The target is a type II toxin-antitoxin system MqsR family toxin from bacteria.

Target sequence: MVSRESILMTDTPYYSLEKIKRLLRNSDTRIITRRDRQEAAALGYADDDEMVDRVSQVTLDEFKKKMPSEDMPGYWQDVYNSIEPDGTKIYIKLQIREESGVIISFKRK

Starting binder sequence: EPQTVEEVEDEMQEWAIENYGLDPFIFKSEEDYEKFMKDYNKYKDKLDKAREREEREREEEEEEEEQ

Predicted starting complex, target first:
Amino acid sequence: MVSRESILMTDTPYYSLEKIKRLLRNSDTRIITRRDRQEAAALGYADDDEMVDRVSQVTLDEFKKKMPSEDMPGYWQDVYNSIEPDGTKIYIKLQIREESGVIISFKRK
Amino acid sequence: EPQTVEEVEDEMQEWAIENYGLDPFIFKSEEDYEKFMKDYNKYKDKLDKAREREEREREEEEEEEEQ
């Protein structure tokens, strides 16, 4: 039997992706920074709803790693590598903070 | 050889798991927290440096595509 520590260390997201998507769909439980909006605009995403729609398309197969949060000492963040329809690789970092879904990064890789 | 962003992220993950498991909110003392913050800030500095380098490499790649 694979140990719980082995499963927890590298191959699964720290946060439920399904829960993050649910939280992001509701503007009351969504956090997106000005920097993320600027980076997403460079990729052609005009507003928060377009960014949230894009995150809703992220799959567990795209999960890359979890790592300590850079903004919140003692928290984790999940890194996803995804691909735009035109082949551009993008870097998306997600977190849950106090029952809000947070987009930490949304930019070209 | 300079570290990539991915290599620093992997190092930071390994450090956190080895020292705190998957629940870094659990510090046993103020001394443990201070040690955590010292190492944590060191990794953030490494990340900043790696990101600056990768940003410049991306800009150079875009210039090549225009030529």

Every structure and binding outcome here was predicted by computation, and none was measured.

## Candidate 1: Met12

The first mutation put leucine in place of Met12, which lay in the binder's first helix against the target's Pro68. It was predicted to be damaging and was dropped. No reliable binding pose emerged, but branched leucine may fit this surface less readily than flexible methionine.

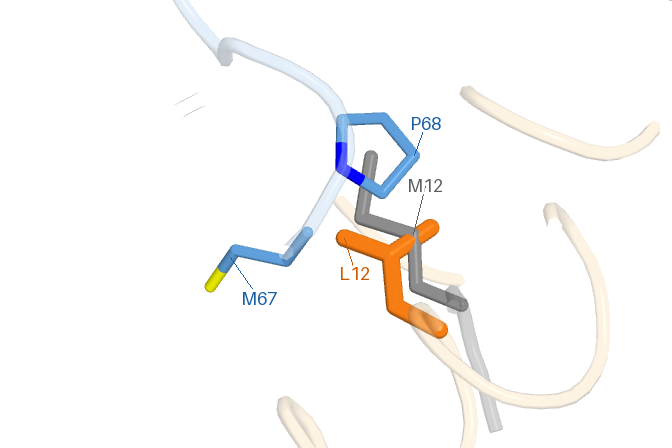
Leucine replacing Met12 near target Met67 and Pro68, with the old side chain gray, the new one orange and target residues blue. The close-ups each come from a single predicted structure, whose polar contacts are dashed; only those that persist from model to model count as bonds in the text.

## Candidate 2: Glu9 and Arg51

Valine went in place of Glu9, which paired with target Lys65, touched Met67 and hydrogen-bonded to Tyr91. Lysine replaced Arg51, a second-helix residue salt-bridged to target Glu70. The pair was predicted to be damaging and was discarded. The complex could not be modelled confidently; losing the acid at position 9 was one possible cause.

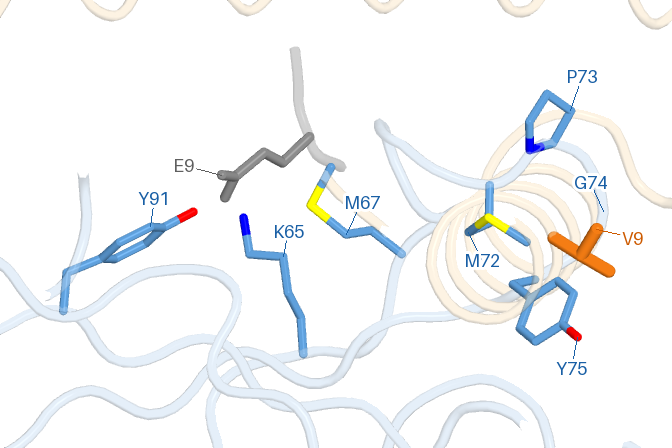
Valine replacing Glu9, overlaid on the earlier pose, with target Lys65, Met67 and Tyr91.

## Candidate 3: Lys44 and Glu62

Arginine replaced Lys44, which hydrogen-bonded to the backbone of target Glu70, and aspartate replaced Glu62, the partner of target Arg108. Both together were predicted to be tolerated, without gain, so the starting sequence remained the working design. Each interaction survived, probably because each charge was conserved.

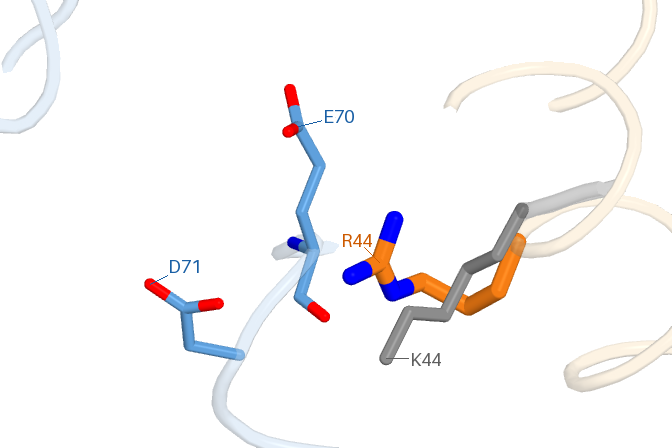
Arginine replacing Lys44 near target Glu70 and Asp71.

## Candidate 4: Ala16

This candidate had valine in place of Ala16, which nestled against target Pro68 and Trp76. The prediction was neutral, and alanine stayed. Valine touched the same residues, suggesting room for a little more bulk, though the binder's Leu22 lost contact with target Tyr14 and Lys66.

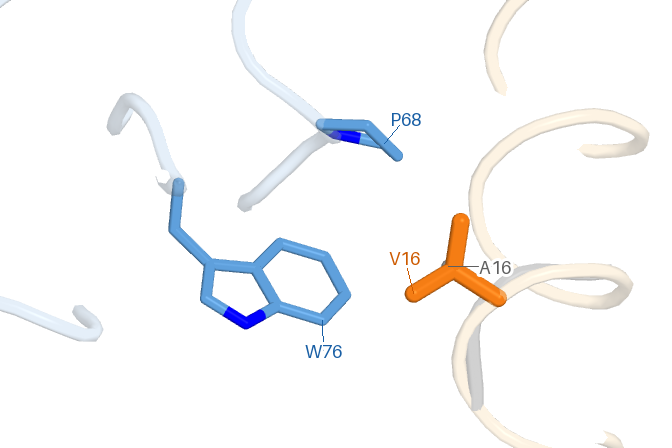
Valine replacing Ala16 beside target Pro68 and Trp76.

## Candidate 5: Leu22 and Pro24

In the binder's loop, phenylalanine replaced Leu22, which contacted target Tyr14, Lys66 and Trp76. Histidine replaced Pro24, which only grazed target Gly74. These mutations were predicted to be tolerated but were not kept. Phe22 met target Met9 and Lys66, while His24 took over hydrogen bonding to Tyr14, apparently an even exchange.

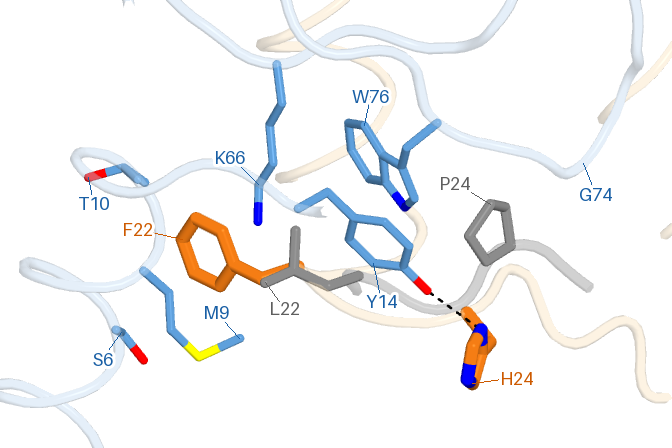
Phenylalanine and histidine replacing Leu22 and Pro24, with target Met9, Tyr14, Lys66 and Trp76.

## Candidate 6: Pro24

Next came asparagine alone in place of the lightly engaged Pro24. Predicted binding was essentially unchanged, and proline remained. Asn24 hydrogen-bonded to target Tyr14 as the binder's Leu22 let go of it, so a new bond need not mean a net gain.

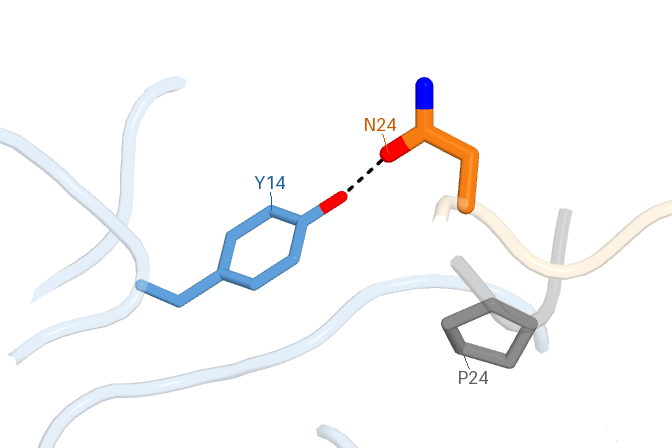
Asparagine replacing Pro24 near target Tyr14, with the old binder overlaid on the new pose.

## Candidate 7: Glu6 and Arg58

Aspartate replaced Glu6, which shared a backbone hydrogen bond with target Lys65, and tyrosine replaced Arg58, which skimmed target Arg108 and Lys109. The combination was predicted to be tolerated, leaving the working design as it was. Asp6 added a salt bridge to target Lys109 and Tyr58 hydrogen-bonded to Arg108, to no evident benefit.

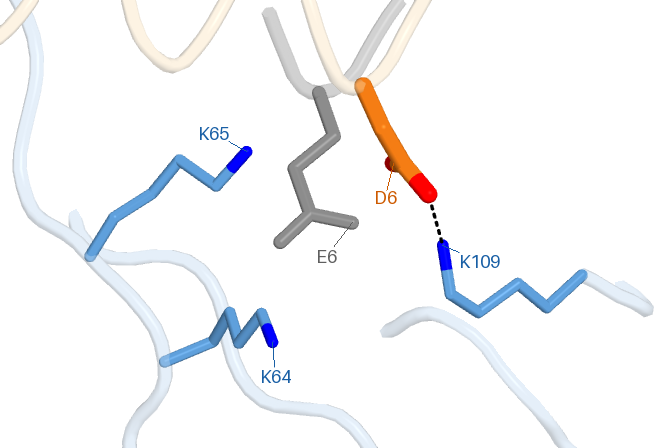
Aspartate replacing Glu6 near target Lys64, Lys65 and Lys109.

## Candidate 8: Met12 and Gln13

Lysine went in place of Met12, the neighbor of target Pro68, and glutamate in place of Gln13, which hydrogen-bonded to the target's Lys66 backbone. Predicted to be damaging, the pair was abandoned. No dependable pose was found. Charges may be hard to bury here, and glutamate lacks glutamine's hydrogen-bond donor.

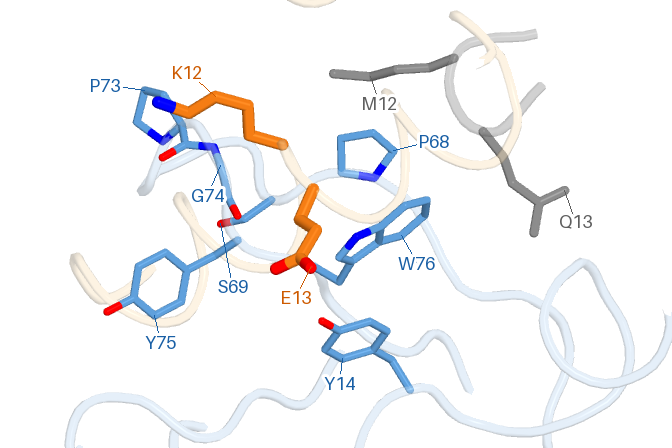
Lysine and glutamate replacing Met12 and Gln13, overlaid on the earlier pose, with target Pro68 and Trp76.

## Candidate 9: Pro24 and Phe36

Tyrosine replaced Pro24 at the edge of target Gly74, and aspartate replaced Phe36, which rested on target Pro73. This too was predicted to be damaging and was set aside. The pose became uncertain. Position 24 had accepted other residues, making the loss of nonpolar Phe36 the likelier, though unproven, cause.

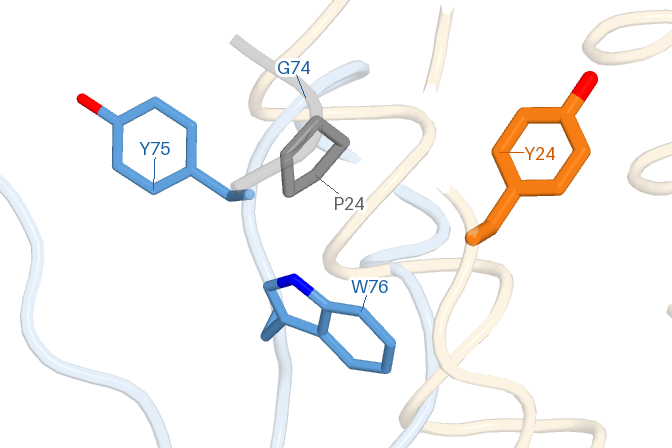
Tyrosine replacing Pro24, overlaid on the earlier pose, with target Gly74, Tyr75 and Trp76.

## Candidate 10: Arg51

Valine was tried in place of Arg51, which paired with target Glu70 but also sat near the positive Lys93 and Lys107. The mutation was predicted to be strongly advantageous, and this became the working design. Val51 merely brushed target Lys107, while the binder's Glu9 gained a salt bridge to Lys93, and its Met12 and Trp15 reached target Met67 and Pro68, respectively. Relief from repulsion probably outweighed the lost salt bridge. Lysine in candidate 2 had kept the positive charge.

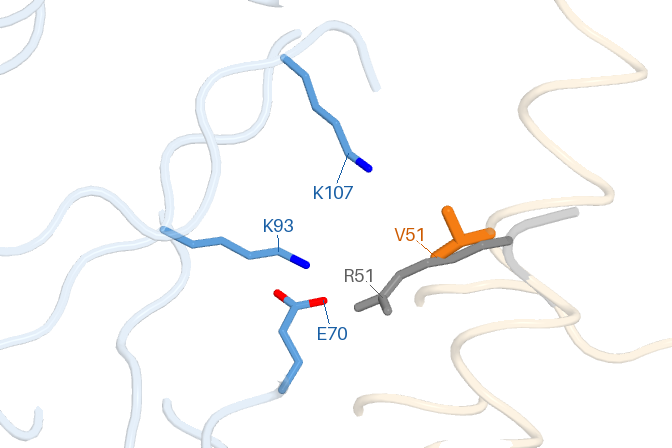
Valine replacing Arg51 near target Glu70, Lys93 and Lys107.

## Candidate 11: Gln13 and Asp23

Serine replaced Gln13, bonded to the target's Lys66 backbone, and glycine replaced Asp23, whose backbone bonded to target Trp76. Together they were predicted to be advantageous, and both entered the working design. The hydrogen bonds persisted, Ser13 touched target Met67, and the binder's Ile17 and Tyr40 gained packing on target Trp76 and Pro68, respectively. Smaller residues may have allowed a closer fit, though neither was tested alone.

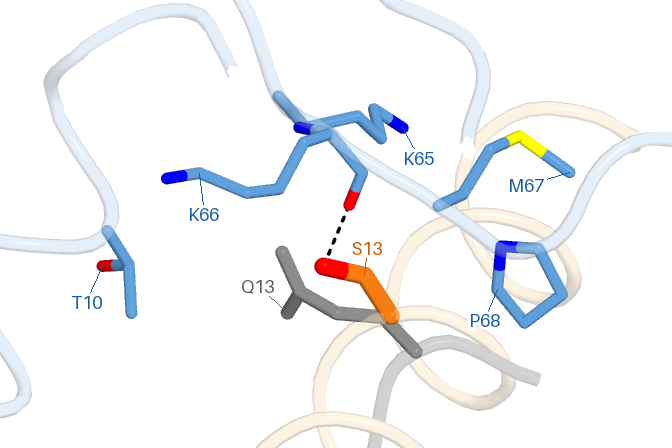
Serine replacing Gln13 near target Lys65, Lys66 and Met67.

## Candidate 12: Glu6

Aspartate in place of Glu6, still backbone-bonded to target Lys65, was now tried alone. It was predicted to be tolerated and was not adopted. Asp6 kept that bond and reached target Tyr91 and Lys109, but either acid seemed adequate in this setting.

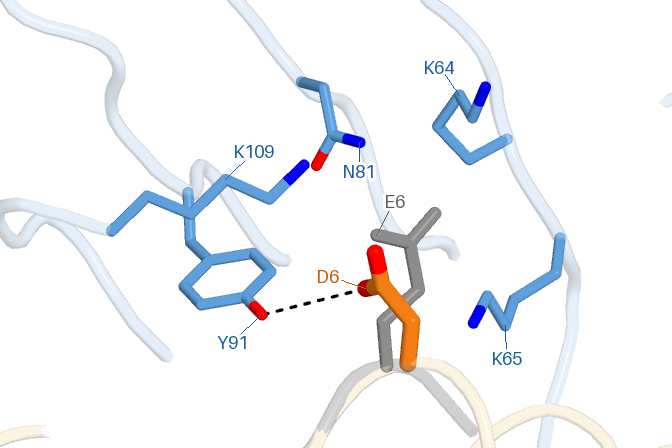
Aspartate replacing Glu6 near target Lys65, Tyr91 and Lys109.

## Candidate 13: Glu18 and Gly23

Arginine replaced Glu18, which scarcely reached target Met1, and aspartate returned in place of Gly23, backbone-bonded to target Trp76. The result was predicted to be damaging, so neither stayed. Arg18 found no lasting partner and Asp23 kept the bond. The loop may prefer glycine's flexibility, but the contacts did not explain the decline.

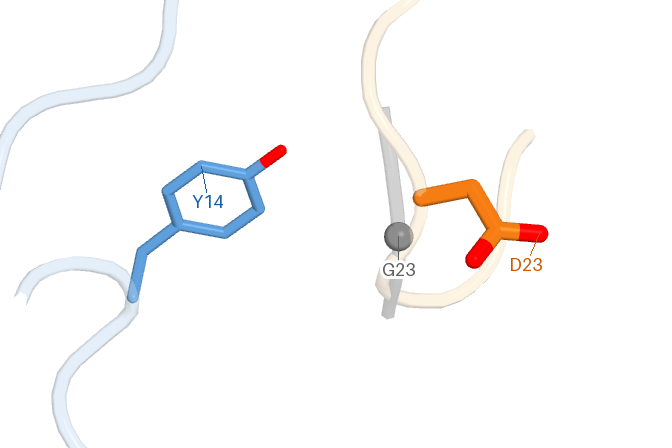
Aspartate replacing Gly23 near target Tyr14.

## Candidate 14: Asp10 and Leu47

Glutamate went in place of Asp10, salt-bridged to target Lys65, and valine in place of Leu47, which leaned on target Glu70. These conservative mutations were predicted to be damaging and were rejected. Glu10 lost the salt bridge and Val47 lost steady contact, suggesting that length mattered at one or both sites.

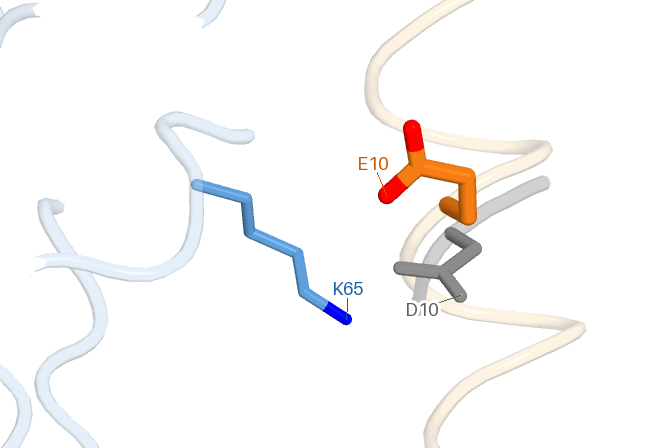
Glutamate replacing Asp10 near target Lys65.

## Candidate 15: Phe25 and Lys44

Leucine replaced Phe25, which covered target Pro68, Gly74, Tyr75 and Trp76, and histidine replaced Lys44, which lay against target Glu70. The pair was predicted to be severely damaging and went no further. Leu25 missed Pro68, while His44 still touched Glu70 and bonded to its backbone. Less aromatic surface or the loss of positive charge beside Glu70 could have been responsible.

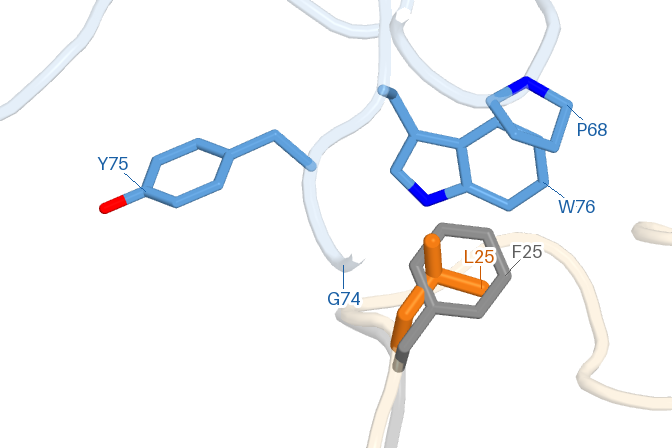
Leucine replacing Phe25 near target Pro68, Gly74, Tyr75 and Trp76.

## Candidate 16: Glu6 and Ile17

This candidate had leucine in place of Glu6, backbone-bonded to target Lys65, and methionine in place of Ile17, which pressed against target Trp76. The prediction was severely damaging, and the working design stood. With no trustworthy pose, the cause could have been removing an acid near the target's lysines, disturbing the fit on Trp76, or both.

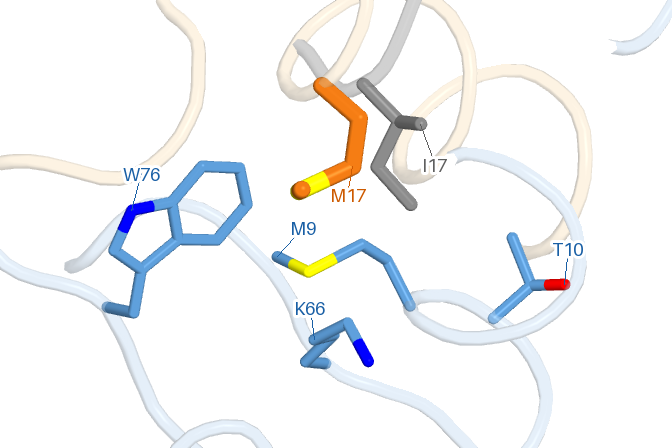
Methionine replacing Ile17 near target Met9, Lys66 and Trp76.

## Candidate 17: Ser13 and Met37

Asparagine replaced Ser13, which contacted target Lys66 and Met67, and leucine replaced Met37, which sat on target Pro73. They were predicted to be damaging and were left behind. Both kept their partners, but the binder's Glu6, Met12 and Trp15 lost contacts along target Lys65 to Pro68. The larger asparagine may have nudged the first helix away.

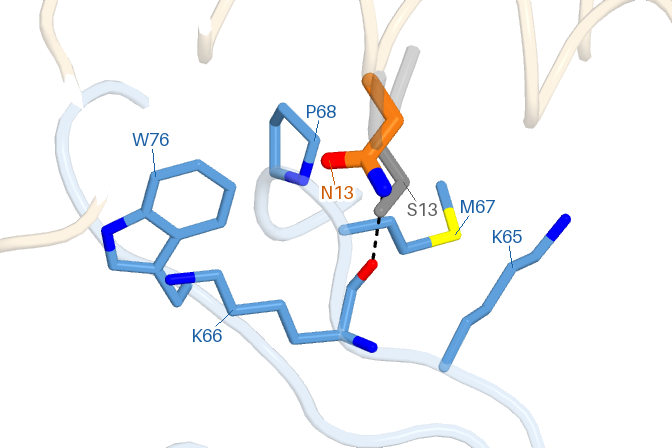
Asparagine replacing Ser13 near target Lys66, Met67 and Pro68.

## Candidate 18: Glu9 and Leu22

Aspartate went in place of Glu9, which touched target Met67 and paired with Lys65 and Lys93, close to the like-charged Glu70. Serine replaced Leu22, by now only loosely touching the target. The combination was predicted to be advantageous and became the working design. Asp9 gave up Lys65 but kept Met67 and Lys93, still near Glu70, and Ser22 formed a backbone hydrogen bond with target Lys66. Shorter side chains may again have eased the fit, though their separate effects were unknown.

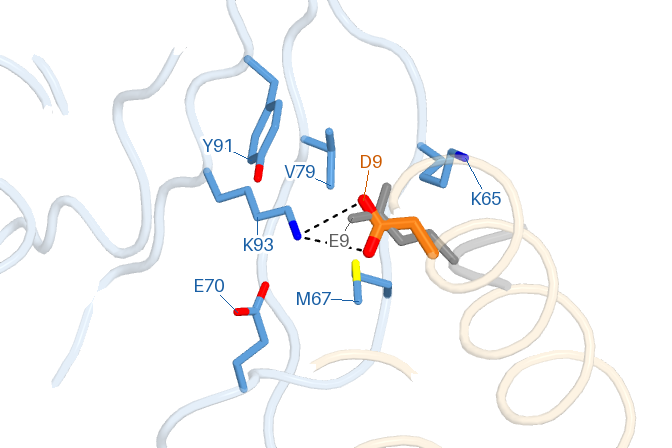
Aspartate replacing Glu9 near target Lys65, Met67, Glu70 and Lys93.

## Candidate 19: Glu6 and Phe25

Aspartate replaced Glu6, now salt-bridged to target Lys64 and Lys109, and leucine replaced Phe25, which lay across target Gly74 to Trp76. This pair was predicted to be damaging and was not retained. Asp6 lost the salt bridges, so length may now have mattered there. Leu25 kept its partners, but its presence in candidate 15 as well hinted at a preference for phenylalanine.

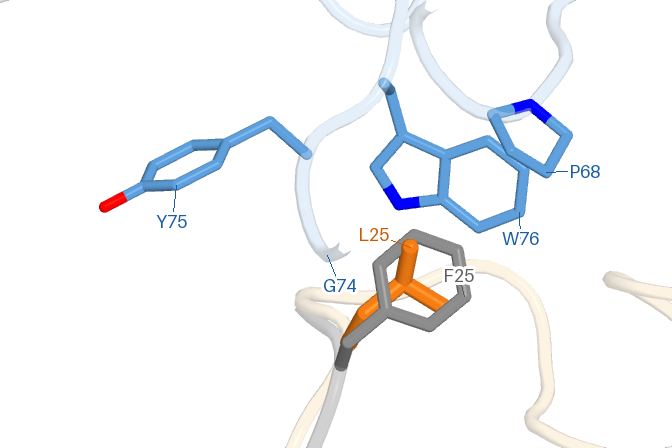
Leucine replacing Phe25 beside target Gly74, Tyr75 and Trp76.

## What the target favors

Candidate 18 was the best overall, with a confidently modelled interface and far better predicted binding than the start. It carried Asp9, Ser13, Ser22, Gly23 and Val51.

Final binder sequence: EPQTVEEVDDEMSEWAIENYGSGPFIFKSEEDYEKFMKDYNKYKDKLDKAVEREEREREEEEEEEEQ

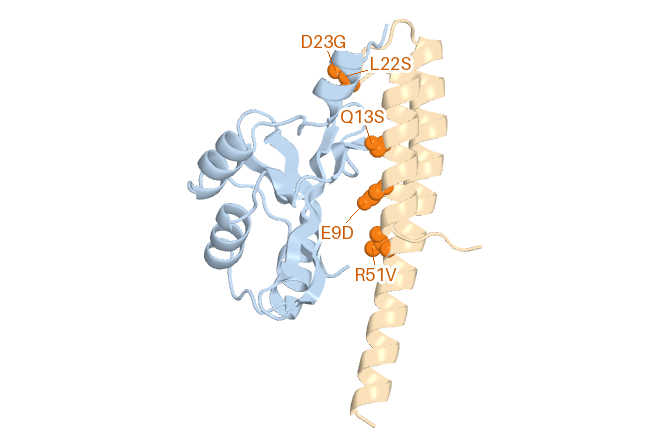
The final complex, with the target pale blue, the binder pale orange and side chains that differ from the start as orange spheres.

The predictions favored a nonpolar center: the binder's Met12, Trp15, Ala16, Ile17, Phe25, Phe36, Met37 and Tyr40 covered target Met67, Pro68 and Pro73 to Trp76. Small residues at binder positions 13, 22 and 23 suited the hydrogen bonding to target Lys66 and Trp76. Acids at binder positions 6, 9 and 10 met target Lys64, Lys65, Lys93 and Lys109, while the binder's Lys44 and Leu47 rested on target Glu70.

The clearest thing to avoid was positive charge at binder position 51, near target Lys93 and Lys107, where small, neutral valine was favored. The predictions also disfavored leucine at binder position 12 and, less certainly because those mutations came in pairs, charges in the nonpolar center, leucine at 25 and loss of the first helix's acids.